Our target is a bacterial PemK/MazF family toxin from a type II toxin-antitoxin system.

Its sequence is: MKRGEIWTVAGGGDVTGKPRPAVILQHDAFDGTDSVTICAFTSDATDLPLFRIAVEPSPTNGLTSVSRLMVDKITTVSRRRLGQCIGQLSRADLHRLSQCAIVFLGLASS

Our starting minibinder is: SEDALAALFETEEEVTFFFAQVKEEAELALKSGKKLSSKAKSLIKQFFKNLKEYEKYPKGSPQKKKVGKKVIAIAFKLLRELMLEWLQ

Predicted starting complex, target first:
């Protein structure tokens, strides 16, 4: 598992428990923890700038439709809930997610 | 501190990319038709002014690094204000 990879996450779906894609956020040096910190996508089209980062589907990221990263819902899940790596977030999208998350988590305050 | 915020970036390329992203968000906010607060407008003006100054210096120069730290601090304040605008 590497930061910026997109994995399916089991048991978190809001309908039938369908796997939800999520981005790995933790630094690669921490690969091997029992829990993994992620930012999940939503299929909800609600526009909430900076809190919802829209990502277009591509062969590289493995998404099938426009999906939105939920900056305000960064969470930690058991490694057992991670299914398959479906792709990689672009460098640009990973930077955008990272900067918004830094602000949301209060890590830019000094 | 500006030094602590600058330490979040490993390369000048990362900093320049961050500034491009913040510039785009500021431009979208101005075009949105949503009334921006005086604080948000002031931060947008400060960001563009200091970004223009940053762009004058050659890559790797001490002056670019010094101005870059200032722009980084302004950019994070601006992102925070833009995110707060959406909560109101």
């Amino acid at each position: 598992m590497k930061r910026g990879e997109i994995w399916t996450v089991a048991g978190g779906g809001d309908v039938t428990g369908k796997p939800r894609p999520a981005v790995i956020l933790q630094h690669d040096a921490f690969d091997g923890t029992d829990s993994v910190t992620i930012c999940a996508f939503t299929s909800d089209a609600t526009d909430l700038p900076l809190f919802r980062i829209a990502v277009e589907p591509s062969p590289t990221n493995g998404l099938t439709s426009v999906s939105r990263l939920m900056v305000d819902k960064i969470t930690t899940v058991s490694r057992r809930r991670l299914g398959q790596c479906i792709g990689q977030l672009s460098r640009a999208d990973l930077h955008r997610l990272s900067q918004c998350a830094i602000v949301f988590l209060g890590l830019a305050s000094s | 501190s500006e030094d602590a915020l600058a330490a979040l970036f490993e390369t000048e390329e990362e900093v320049t990319f961050f500034f491009a992203q913040v510039k785009e968000e500021a431009e979208l906010a101005l075009k949105s038709g949503k009334k921006l607060s005086s604080k948000a407008k002031s931060l947008i003006k400060q960001f563009f002014k200091n970004l223009k100054e940053y762009e004058k210096y050659p890559k790797g120069s001490p002056q670019k690094k010094k101005v870059g730290k200032k722009v980084i601090a302004i950019a994070f304040k601006l992102l925070r204000e833009l995110m707060l605008e959406w909560l109101q």

Nobody has measured binding here; every structure and outcome is a computed prediction.

The first candidate carries two substitutions, E14Y on binder helix 2 and F76Y on helix 4. In the starting design, E14 rests against the target's H95, and F76 against its I102, V103 and A108. With both changes, the complex is predicted to form far less readily. No reliable bound arrangement emerges, and we cannot tell from this pair which substitution is responsible. The starting design remains the parent, the best sequence so far, on which we build.

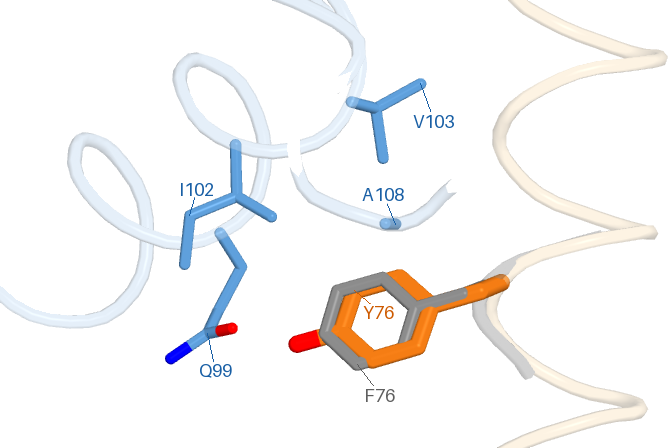
F76Y, overlaid on the parent's pose near target Q99, I102, V103 and A108, with the old side chain gray, the new one orange and target residues blue. Throughout, dashed lines are the polar contacts of just the one model drawn; the text counts only contacts that most of the models share.

Now take F76Y alone, adding a hydroxyl to the ring that touches target I102, V103 and A108. Relative to the parent, it is predicted to bind far better. The tyrosine keeps those contacts and also touches and hydrogen-bonds to target Q99, while binder Q21 gains a hydrogen bond to the backbone of target R96. The hydroxyl seems to find a polar partner beside a hydrophobic patch, which points to E14Y as the trouble in the previous pair. We carry F76Y forward.

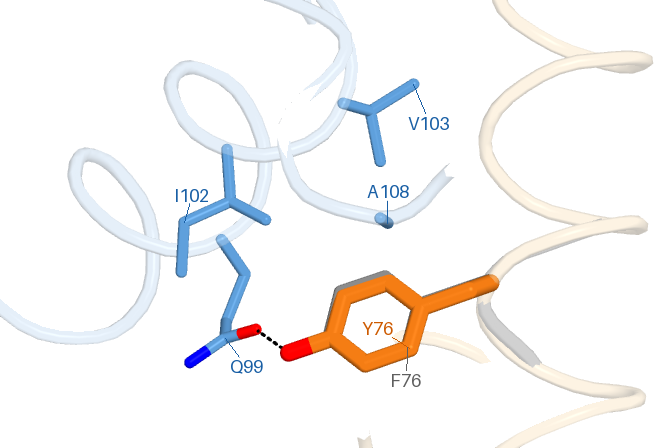
F76Y beside target Q99, I102, V103 and A108.

Next come F17E and L28Y, both on helix 2. F17 lies against target A92 and H95, whereas L28 makes no lasting contact. Compared with the parent, this candidate's predicted binding is judged better. E17 trades the old contacts for a salt bridge with target R91, and Y28 reaches target P49. Either the charge pair or the ring against proline could account for the gain. Both join the parent.

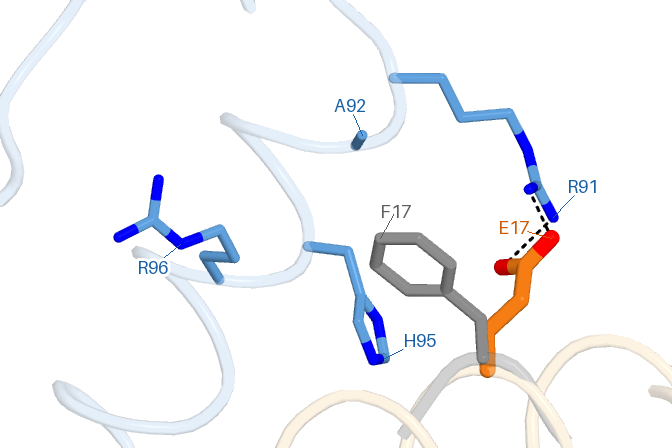
F17E with target R91, A92, H95 and R96.

Staying on helix 2, E25L replaces a glutamate that leans on target L50. In terms of predicted binding, this is a large step backward, and the binder can no longer be placed with confidence. Leucine beside leucine sounds reasonable, and the contacts do not explain the loss. We keep E25.

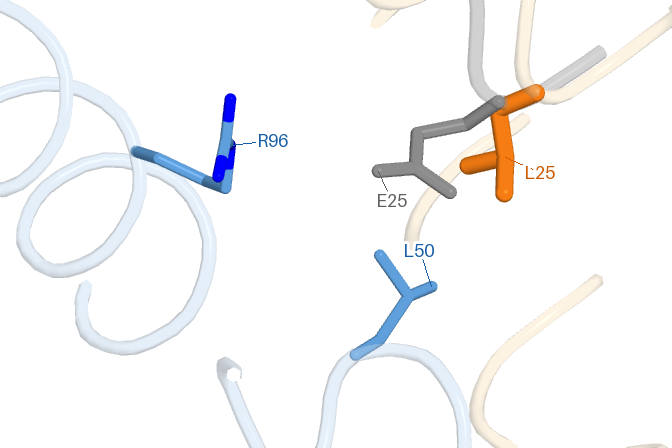
E25L near target L50 and R96.

Y76R puts arginine in place of the tyrosine that bonds to target Q99 and covers I102, V103 and A108. The substitution is predicted to leave the binder far weaker, with no well-defined complex. A flexible, charged side chain is probably a poor replacement for a ring on this largely nonpolar surface.

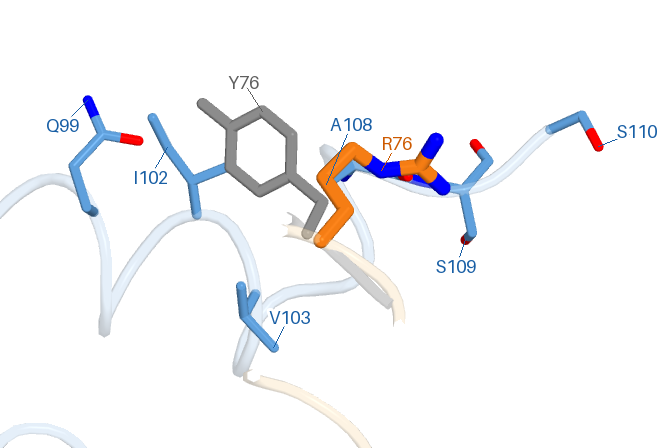
Y76R, overlaid on the parent's pose, with target Q99, I102, V103, A108, S109 and S110.

Farther along helix 4, M83F changes a methionine nestled among target L50, F51 and V103. Carrying it, the binder is expected to bind far worse than the parent. Its position on the target becomes uncertain. Both residues are hydrophobic, so shape is the likely issue: methionine can bend into a space that a rigid ring may not fit.

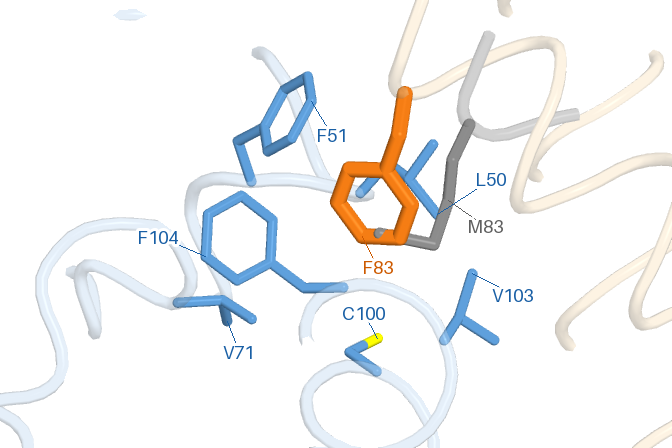
M83F among target L50, F51, V71, C100, V103 and F104.

With Y76I, an aliphatic side chain replaces the tyrosine facing target Q99, I102, V103 and A108. If the binder takes this substitution, the complex is predicted to form far less readily. No convincing docking results. Hydrophobicity alone appears insufficient here, perhaps because branched isoleucine lacks a ring's reach and flat face.

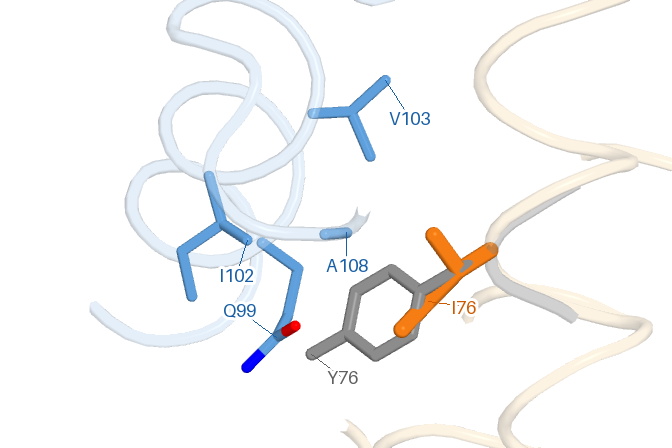
Y76I, overlaid on the parent's pose, with target Q99, I102, V103 and A108.

This candidate combines E25T on helix 2 with L82R on helix 4. E25 sits against target L50, which L82 only grazes. Relative to the parent, the prediction is that it binds far worse, and there is no dependable complex to inspect. Threonine may be too short or favor the helix less, or arginine may bring unwelcome charge near that leucine; we cannot separate the two substitutions.

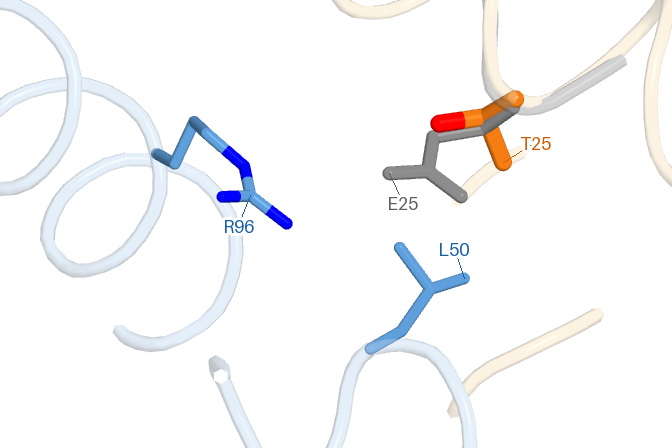
E25T, overlaid on the parent's pose, near target L50 and R96.

Consider Q21F, on helix 2, where the parent's glutamine touches target R96 and Q99. Set against the parent, its modelled binding is better. Phenylalanine retains both neighbors and adds target L50 and C100. Elsewhere, binder F18 meets target H95, and binder M83 meets target C100. The ring plausibly fills a nonpolar space between the target's loop and helix. Q21F goes into the parent.

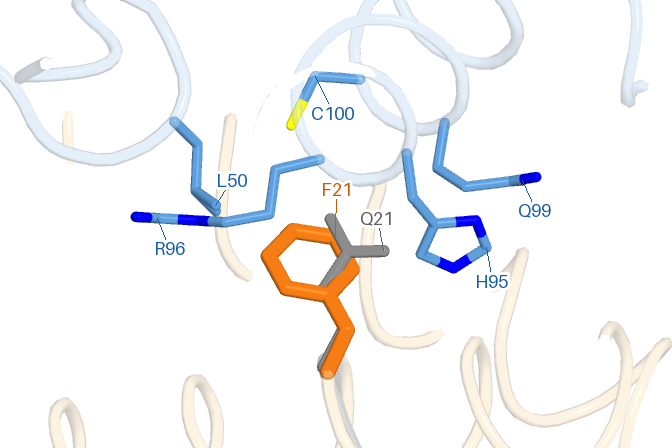
Q21F with target L50, H95, R96, Q99 and C100.

Near the end of helix 4, W86Y swaps the aromatic residue lying on target P49. For predicted binding, this is neither a clear gain nor a clear loss. Tyrosine touches both P49 and L50, but binder L79 loses target Q99, and binder M83 loses target C100. These shifts may offset each other, and either ring seems adequate. The parent keeps W86.

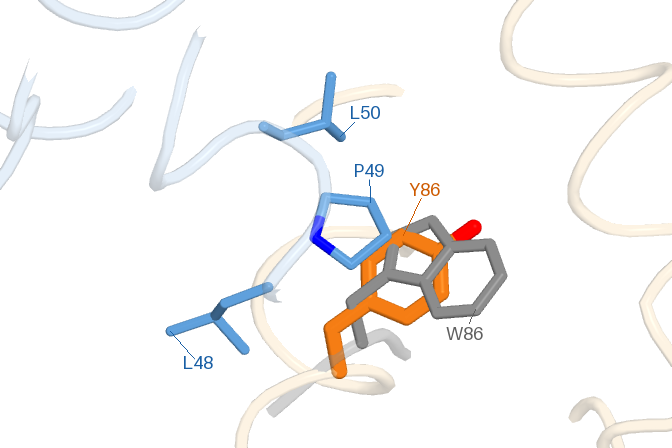
W86Y beside target L48, P49 and L50.

Now we pair L5E with M83A. L5, on helix 1, touches target A108, and M83 contacts target L50, F51, C100 and V103. Together they leave a far weaker binder in the prediction, without a settled placement. Alanine could leave a cavity, and glutamate puts charge at a nonpolar contact; either or both may be responsible.

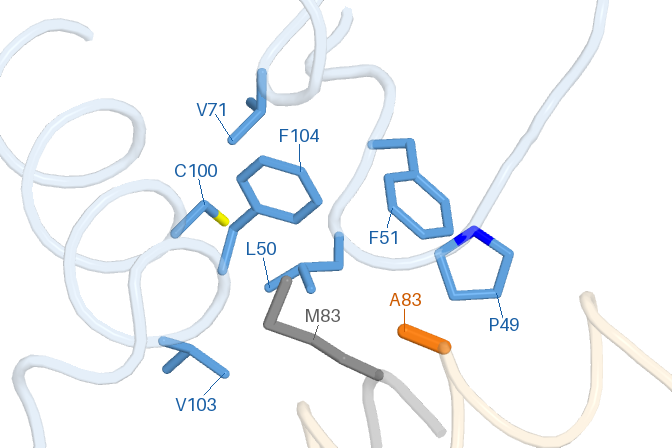
M83A among target P49, L50, F51, V71, C100, V103 and F104.

Y76F and L79M sit about a turn apart on helix 4. Y76 hydrogen-bonds to target Q99 and lies over I102, V103 and A108, while L79 touches target L50, Q99 and V103. Carrying both, the binder is predicted to bind better than the parent. F76 gives up the hydrogen bond and I102, and M79 exchanges L50 for target C100.

The changes spread further. Binder Y28 gains a hydrogen bond to target D47, and binder L8 and E14 meet target I102 and H95, respectively, while binder F18 loses H95 and F21 loses Q99. Since the hydroxyl helped earlier, flexible methionine may allow a fit that makes it dispensable, but neither substitution is tested alone in this parent. We carry both forward.

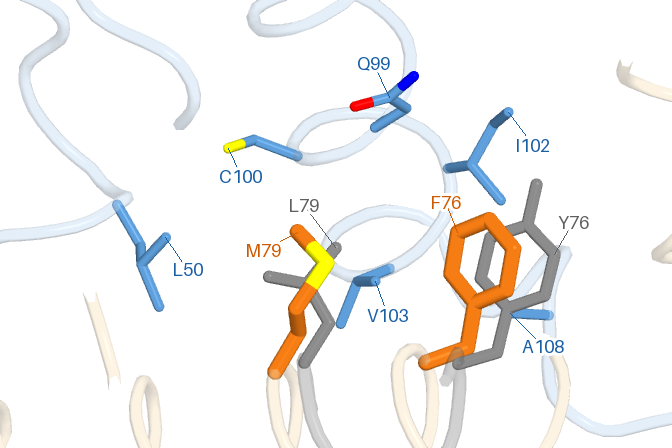
Y76F and L79M with target L50, Q99, C100, I102, V103 and A108.

L87A shortens a leucine at the tip of helix 4 that touches target F51. With this substitution, the complex is expected to form about as readily. Alanine still reaches F51, suggesting that leucine's extra bulk contributes little. The parent is unchanged.

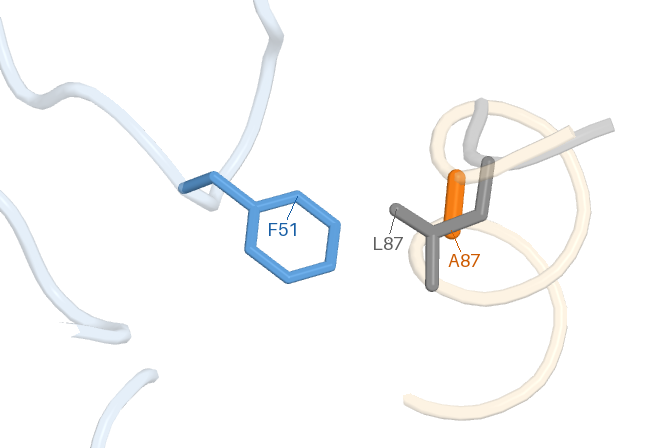
L87A beside target F51.

The next candidate has Y28K and K65E. Y28 bonds to target D47 and rests on P49; K65, on helix 4, has no persistent target partner. Relative to the parent, it is predicted to bind about the same. K28 loses the hydrogen bond but still touches P49, presumably through its hydrocarbon stretch, and E65 also lacks a steady contact. That bond therefore looks optional, unless the substitutions compensate for each other. Neither is kept.

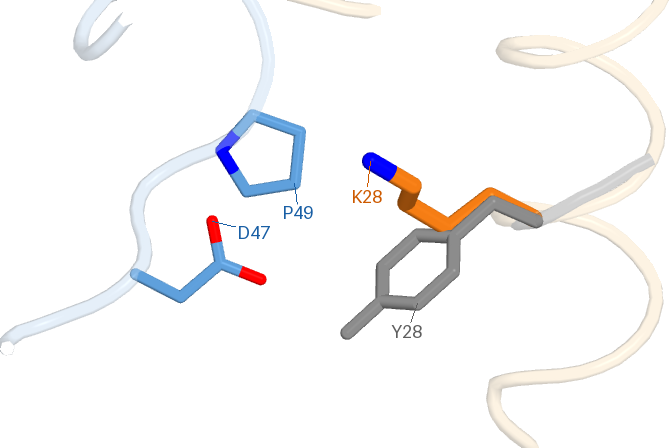
Y28K near target D47 and P49.

E25W puts a large aromatic side chain where glutamate meets target L50. Weighed against the parent, its computed binding is judged far worse. Yet tryptophan touches both target P49 and L50, so the contacts do not explain the result. Given the leucine and threonine candidates too, glutamate's charge or its compatibility with water may matter here.

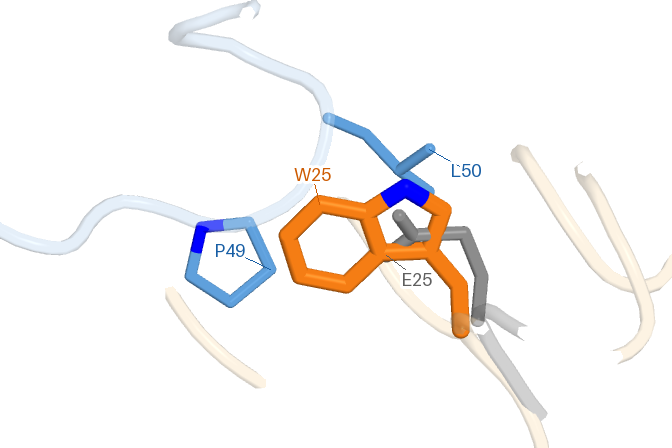
E25W with target P49 and L50.

M79V and M83T change two methionines on helix 4. M79 contacts target Q99, C100 and V103, and M83 contacts target L50, F51, V103 and F104. In predicted binding, the pair is a large step back from the parent, and no trustworthy complex appears. Short, beta-branched residues probably underfill these spaces and suit a helix less well, though we cannot apportion the loss.

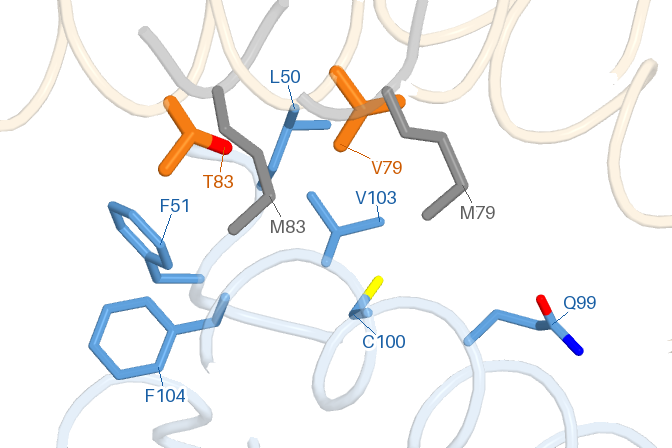
M83T and M79V with target L50, F51, Q99, C100, V103 and F104.

The best design overall is thus the parent carrying F17E, Q21F, L28Y and L79M, with position 76 back at phenylalanine. It is predicted to bind far better than the start, and its interface is modelled with confidence.

Its sequence is: SEDALAALFETEEEVTEFFAFVKEEAEYALKSGKKLSSKAKSLIKQFFKNLKEYEKYPKGSPQKKKVGKKVIAIAFKLMRELMLEWLQ

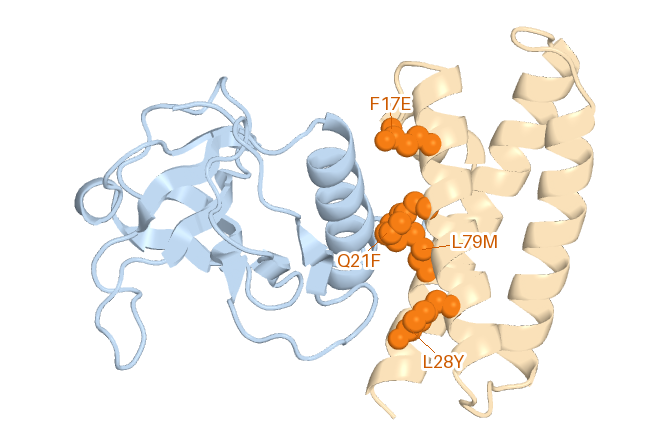
The whole final complex, with the target pale blue, the binder pale orange and side chains that differ from the start as orange spheres.

So what does this target want? The predictions favor hydrophobic coverage of its helix around C100, V103 and F104 and of its loop at L50 and F51. On the binder, that means phenylalanine at 21, an aromatic ring at 76, and methionine at 83. Tyrosine is favored at 76 alongside L79, while the best combination pairs F76 with M79. The predictions also favor keeping glutamate at 25.

Binder E17 and Y28 help as a pair, although the E17 salt bridge is absent from the final interface, and positions 28, 86 and 87 tolerate the alternatives tried. Avoid arginine or isoleucine at 76, phenylalanine at 83, and leucine or tryptophan at 25. On the less direct evidence of paired substitutions, be wary also of tyrosine at 14 and of short side chains at 25, 79 and 83.